# Mutating a minibinder against Penicillium translationally-controlled tumor protein homolog

The starting design is a 68-residue minibinder with three helices, two of which lie against its target, the translationally-controlled tumor protein homolog from Penicillium. Every structure here is a model, and every effect on binding comes from a calculation rather than an experiment.

Target: MIIYEDIISGDEILSDTFDIKPAADCPILWETDCRKYLKRANEDFELEGANPSAEGGDEEGGEGEAVMVHDIEDQFRLVWLKTEEGLKPSKDSFKAHLKSYLKKVMKKLEENGAPTETIDEFKKGAPAAMKKIIANYDNYDVMMGQSMDGDAMHVLIDFREDGVTPYATVWKHGFRATKV

Starting binder: QRRSRRRRRRRRRSERLSEREKLEMLRKYLEKLKAQAEEFKKAAAASGGGGAWATDEAFLRLIERLFQ

Predicted structure:
């Protein structure tokens, strides 16, 4: 099993148990379909930050209130980047993040001695990938890795044309593969 | 010691922030990001490229220089 870790934060974001495919029009963007399912609180002691001694099912909703989660979210403890009112970052805020993020990825590739072909692939593909993401930003919801490192990758969630299948968009070069 | 106790042991494999702590961290990050965006816009305006961040196209041209 291969785990894909964020090269900036070290957070686990994705694995080869997902059907990862390059986006047809931007191959340095990876896509994978997600599945949504109901998850009960008593099924997930690790994810809610619940204290076993305090929240071991003793809260008023401790009888397992169910919430819809995405499989990638659940497996990697991803965090939705939004206000309590459900608002994601503005497009201008996201542009600021993206500028900083791609500079850090380029720096990491160079520092880690990535092959010239890999660096060239990223350099040549990044402008088109950014254009695609920014043009579609209104459609995205955004997640972060478990550590909530704002400098690291933001995972973009949209729906396929069927309107019901969620999929994640991530940066190929933002990962380090680790065999586990 | 219900059956979910074994699940509680699995939860201790991974230390998690409380929901309140997560919301506070998110709020702080979103404010930082908003401030950063405003600083970038001010810097672009001060350099005489005041429209550089105004449109998506201008932003993309600014960023393409990072990849020359």
């Amino acid at each position: 099993m291969i785990i894909y870790e964020d090269i900036i934060s070290g957070d686990e974001i994705l694995s080869d148990t997902f059907d990862i495919k390059p986006a047809a029009d931007c191959p340095i963007l990876w896509e994978t379909d997600c599945r949504k399912y109901l998850k009960r609180a008593n099924e997930d002691f690790e994810l809610e930050g619940a204290n076993p001694s305090a929240e071991g099912g003793d809260e008023e909703g401790g009888e397992g209130e169910a919430v819809m989660v995405h499989d990638i979210e659940d497996q990697f403890r991803l965090v939705w980047l939004k206000t309590e009112e459900g608002l994601k970052p503005s497009k201008d805020s996201f542009k600021a993040h993206l500028k900083s993020y791609l500079k850090k990825v380029m720096k990491k590739l160079e520092e880690n001695g990535a092959p010239t072909e890999t660096i060239d692939e990223f350099k040549k593909g990044a402008p088109a990938a950014m254009k695609k993401i920014i043009a579609n930003y209104d459609n995205y919801d955004v997640m972060m890795g478990q550590s909530m490192d704002g400098d690291a990758m933001h995972v973009l969630i949209d729906f396929r044309e069927d309107g019901v299948t969620p999929y994640a968009t991530v940066w190929k070069h933002g990962f380090r593969a680790t065999k586990v | 010691q219900r059956r979910s106790r074994r699940r509680r042991r699995r939860r201790r494999r991974s230390e998690r922030l409380s929901e309140r702590e997560k919301l506070e961290m998110l709020r702080k990050y979103l404010e930082k990001l908003k401030a950063q965006a405003e600083e970038f816009k001010k810097a672009a305006a001060a350099s005489g490229g005041g429209g550089a961040w105004a449109t998506d196209e201008a932003f993309l041209r600014l960023i393409e220089r990072l990849f020359q």

Binder helix 2 sets L26, Y29 and L30 around target L81, with Y29 hydrogen-bonding to target H154 and the backbone of G150. It then runs past target D92, which forms a salt bridge with binder K41. After a loop carrying W53, helix 3 lays F59, L60, I63 and F67 along the target's helices, while binder D56 pairs with target K91 and K95. The arginine-rich helix 1 makes contact only through R8, at target P52.

## M25L

The mutation puts a branched side chain at binder M25, which rests on target M148. Predicted affinity for the target is maintained. The pose shifts, but leucine finds the same methionine, suggesting that either hydrophobic residue can serve here. The starting design stays in place.

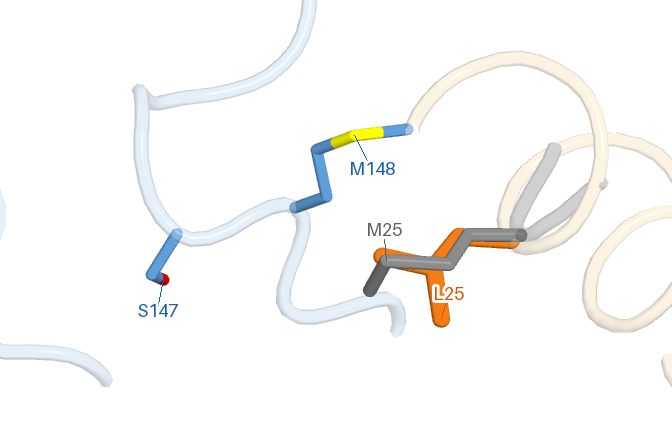
M25L beside target S147 and M148, with the old side chain in gray, the new one in orange and target residues in blue. Dashes in these pictures mark polar contacts in a single prediction; only those that persist from model to model count as bonds in the text.

## R7L

Binder R7, in helix 1, has no lasting contact with the target. In the modelled complex, R7L is an affinity-neutral change. Leucine finds no partner either, which probably explains why the lost charge matters so little. The mutation is not kept.

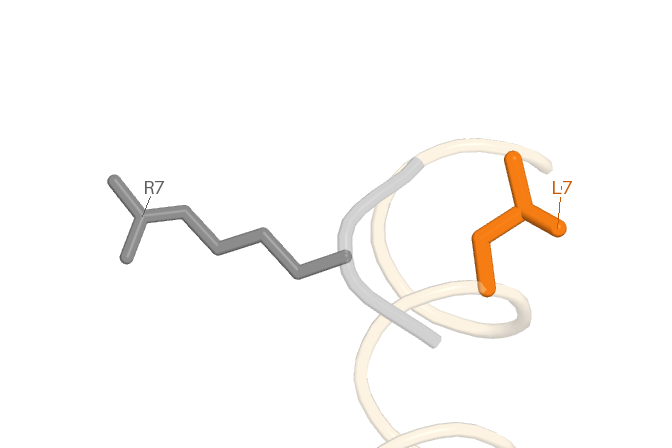
R7L, with the old binder laid onto the new pose and no target residue near enough to draw.

## R10S

This candidate trades another unengaged helix 1 arginine for a small, polar serine. It is predicted to bind the target about the same. Serine also stays out of the interface, and the starting design remains the best so far.

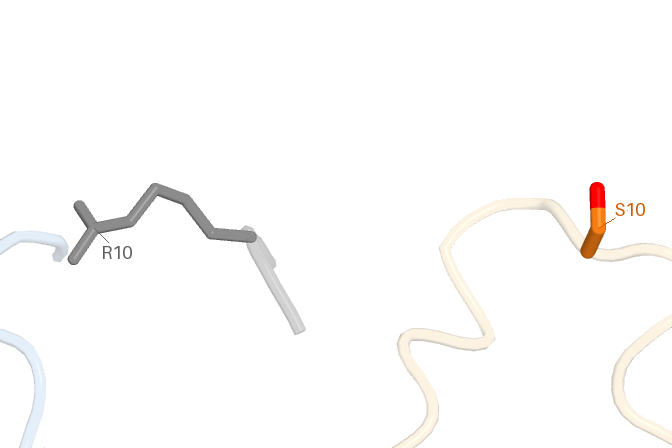
R10S, with the old binder superposed on the new pose and no target residue within drawing range.

## S14V+E15A

Binder S14 and E15 are polar helix 1 residues, neither steadily touching the target. If both are made nonpolar, the computed verdict for binding is no change. In a shifted pose, V14 just grazes target Q146 and A15 has no partner. Such a light touch seems to add little, and the pair is dropped.

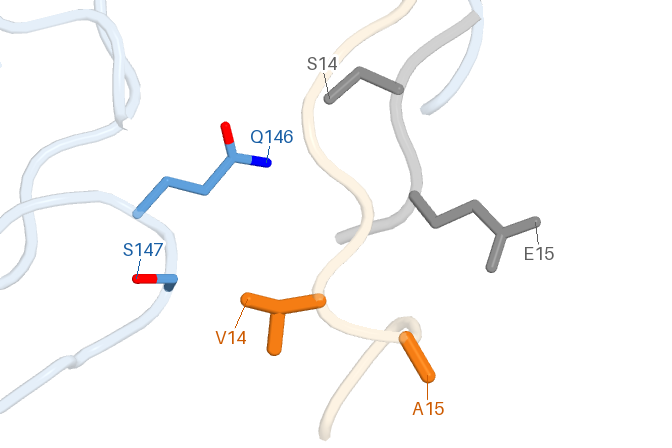
S14V+E15A near target Q146 and S147, with the old binder laid onto the new pose.

## R9K+F40Q

Binder R9 has no settled contact, while F40, in helix 2, leans on target A96. With R9K+F40Q, the predicted grip on the target tightens, and this becomes the best design so far.

Q40 still meets target A96, and K9 brushes target E55 and G56. The pose also moves, bringing binder L33 against target P89. An aromatic ring is apparently unnecessary at position 40, and the gain may come from reseating helix 2, but neither mutation can be credited alone.

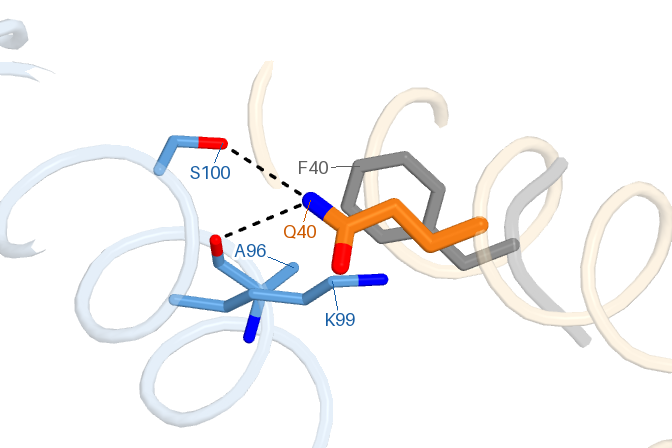
F40Q with target A96, K99 and S100.

## L60V

In helix 3, binder L60 lies against target M130 and K131. For the shorter valine, the computed binding verdict is favorable. V60 keeps both partners and adds target P127 as the pose adjusts. Valine is ordinarily a poorer helix former than leucine, so the likely benefit is fit: a compact side chain may let the helix settle more comfortably. L60V is carried forward.

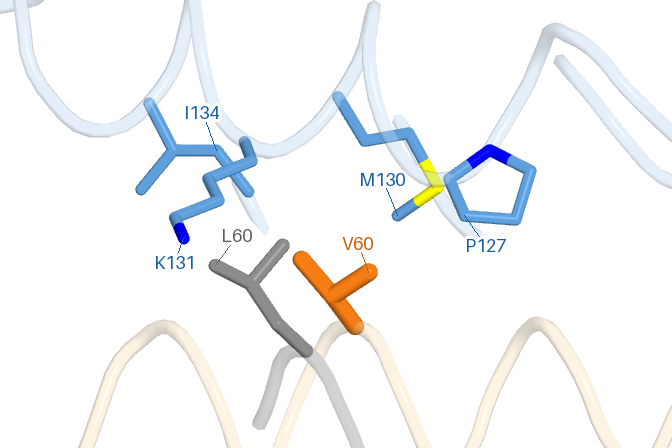
L60V among target P127, M130, K131 and I134.

## A37I

This mutation enlarges binder A37, whose methyl group sits against target D92 from helix 2. Predicted affinity decreases sharply. No reliable bound arrangement emerges, so there are no new contacts to interpret. The likeliest explanation is that a bulky, beta-branched side chain cannot fit where the helix passes so close to the target. Alanine stays.

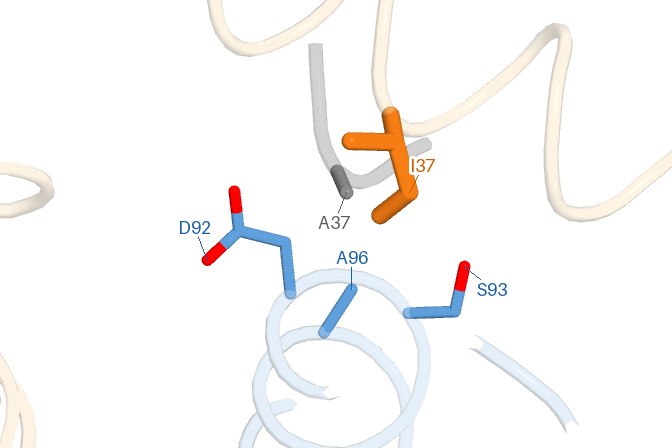
A37I with target D92, S93 and A96.

## L26I

In the best design so far, binder L26 touches target L81 and M148. Moving its branch point with L26I is, in the model, an affinity-enhancing change. Isoleucine holds both contacts and also reaches target K82 in a shifted pose. Since the two residues are isomers, the gain probably reflects a better match of shape to these target loops. I26 is kept.

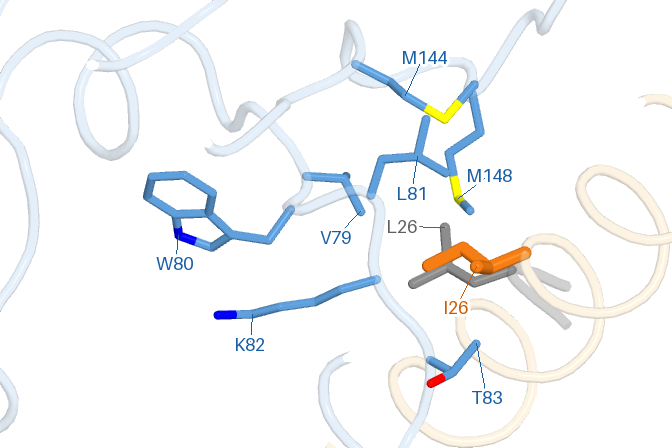
L26I with target V79, W80, L81, K82, T83, M144 and M148.

## R3H+R10F

Binder R3 and R10, both without a regular target partner, receive ring-bearing side chains. The upshot is a candidate expected to bind about as well as the best design so far. The pose changes, yet neither ring engages, and the pair is set aside. Position 10 has now accepted both serine and phenylalanine, as one would expect outside the interface.

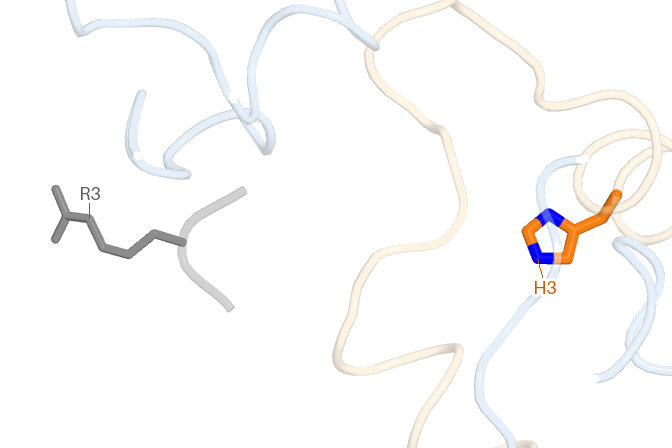
R3H, with the old binder laid onto the new pose and no target residue close enough to show.

## R8K+E64I

By now binder R8 has lost its initial contact with the target, while E64, in helix 3, rests on target P127. If R8K+E64I is introduced, the prediction is no change in binding. The pose shifts, with K8 unengaged and I64 against the same proline. Glutamate's methylene groups may already supply what that contact needs. Neither mutation is retained.

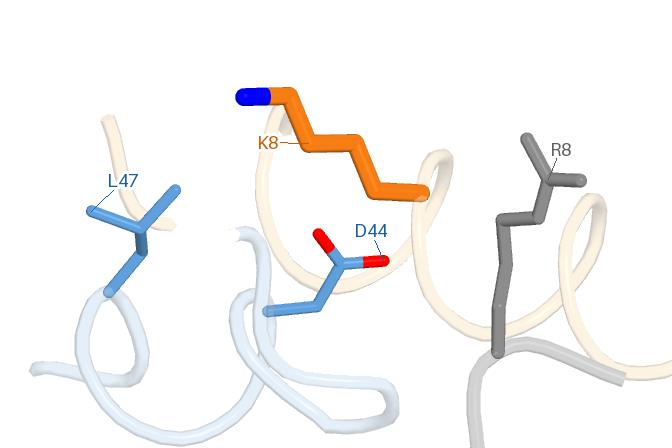
R8K with target D44 and L47, the old binder superposed on the new pose.

## K41R+E57L

Binder K41 both lies against target D92 and forms a salt bridge with it, whereas E57, in helix 3, has no persistent contact. The modelled grip of K41R+E57L loosens.

In the altered pose, R41 preserves the salt bridge but loses the packing, and L57 gains no partner. Lysine may fit beside the aspartate better than arginine does, although replacing a charged residue with an unpaired leucine could also contribute. Both mutations are discarded.

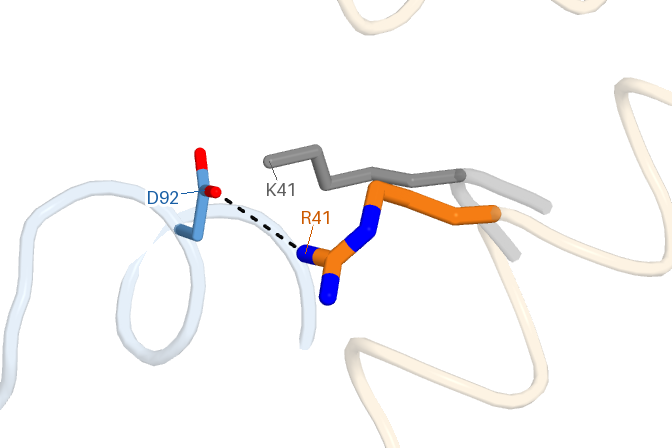
K41R beside target D92.

## R3I+R11M

Back in helix 1, binder R3 is unengaged and R11 currently touches target P52. For these two hydrophobic replacements, the predicted verdict is neutral. The pose moves and M11 meets target F45 instead, while I3 remains free. This looks like one peripheral contact exchanged for another, and the best design so far is unchanged.

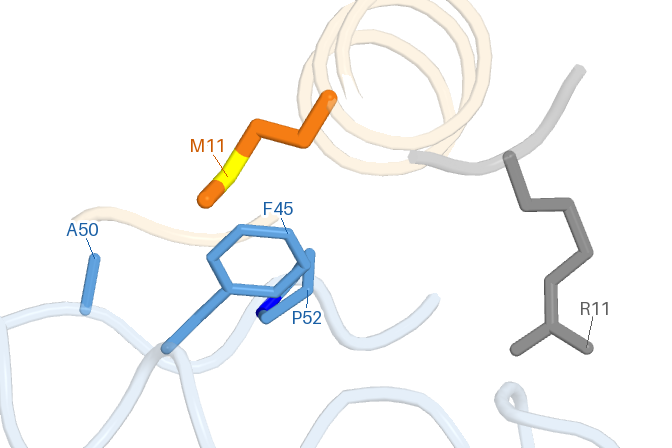
R11M with target F45, A50 and P52, the old binder laid onto the new pose.

## I63A

Binder I63, in helix 3, spans target K99 and M130, and this mutation cuts it back to a methyl group. Computed affinity holds steady. A63 retains only target M130, but as the pose shifts, binder F59 gives up that methionine and picks up target K99. The rearrangement may compensate for the missing bulk. With no gain, I63 stays.

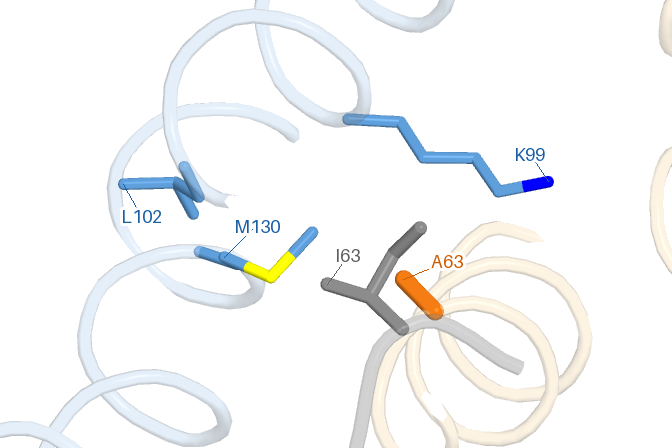
I63A with target K99, L102 and M130.

## G49D+W53F

Both positions lie in the binder loop between helices 2 and 3. G49 has no stable contact, while W53 lies against target D92, K95 and A96. Together the mutations are predicted to enhance affinity, and both are carried forward.

F53 gives up target A96, keeps the other two partners and makes a backbone hydrogen bond to K95. D49 remains unengaged. In the shifted pose, binder Q36 also gains a hydrogen bond to target S100. The smaller ring may allow better seating, or replacing glycine may restrain the loop, and this candidate cannot separate the two.

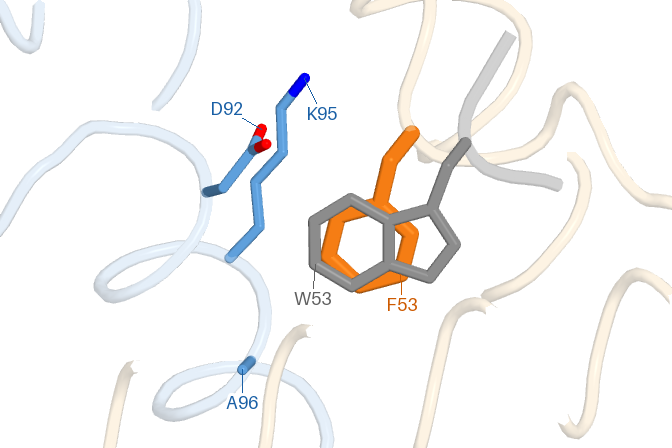
W53F with target D92, K95 and A96.

## Q36M+L62P

Binder Q36 supplies that hydrogen bond to target S100, and L62, in helix 3, touches target K99. The result of Q36M+L62P is a candidate predicted to bind far worse.

M36 rests on target A96 without the hydrogen bond, and P62 has no lasting contact. As the pose moves, binder Q40 also loses its packing against target K99 and its own hydrogen bond to S100. New polar links from binder Y29, E57 and F67 to target H97, K131 and K123, respectively, do not make up the difference. Proline lacks a backbone NH and probably disturbs helix 3, but the lost bonds to target S100 may matter too. The pair is rejected.

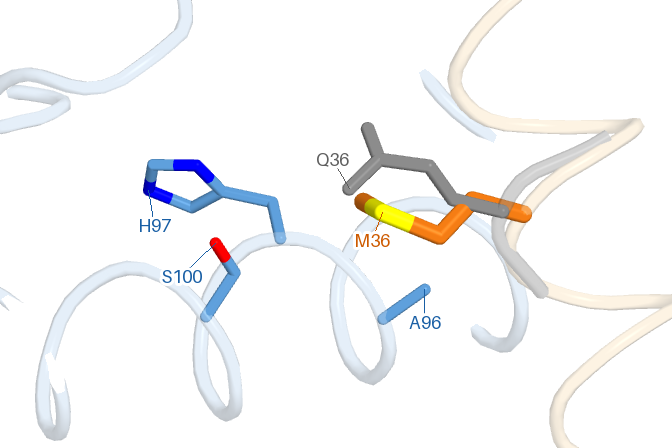
Q36M with target A96, H97 and S100.

## R9K+L26I+F40Q+G49D+W53F+L60V

The best design overall is the one reached with G49D+W53F, and it carries these six mutations. Its interface is confidently modelled, and its predicted binding is far better than that of the starting design.

Final binder: QRRSRRRRKRRRRSERLSEREKLEMIRKYLEKLKAQAEEQKKAAAASGDGGAFATDEAFVRLIERLFQ

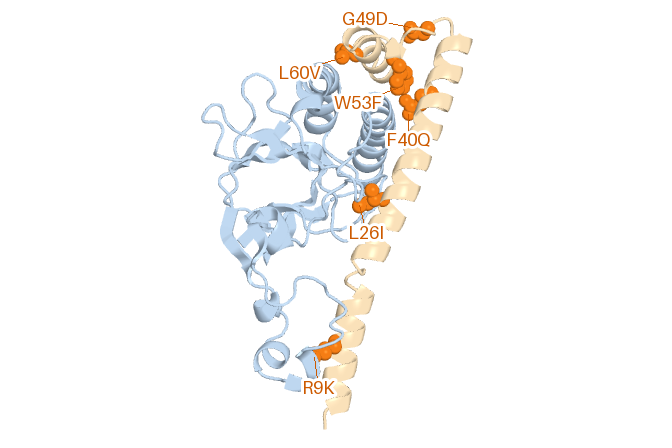
The whole final complex, with the target in pale blue, the binder in pale orange and side chains that differ from the start as orange spheres.

## What the predictions favor against this target

Along binder helix 2, the predictions favor hydrophobic side chains on the target's loops: isoleucine at 26 against target L81, K82 and M148, and methionine or leucine at 25. Further on, they favor a small alanine at 37 and lysine at 41 beside target D92, with glutamines at 36 and 40 hydrogen-bonding to target S100. The evidence for 36, 40 and 41 comes from paired mutations, as does that for phenylalanine at loop position 53.

On helix 3, compact valine is preferred to leucine at 60, near target P127 and K131, while 63 and 64 allow some variation. Binder Y29, L30, L33, F59 and F67 provide much of the remaining packing, and D56 answers target K91 and K95, though none of these positions is tested by mutation.

Changes confined to helix 1 bring no predicted gain. The models argue against bulk at 37 and, less directly, against proline within helix 3 or giving up the polar partners of target S100.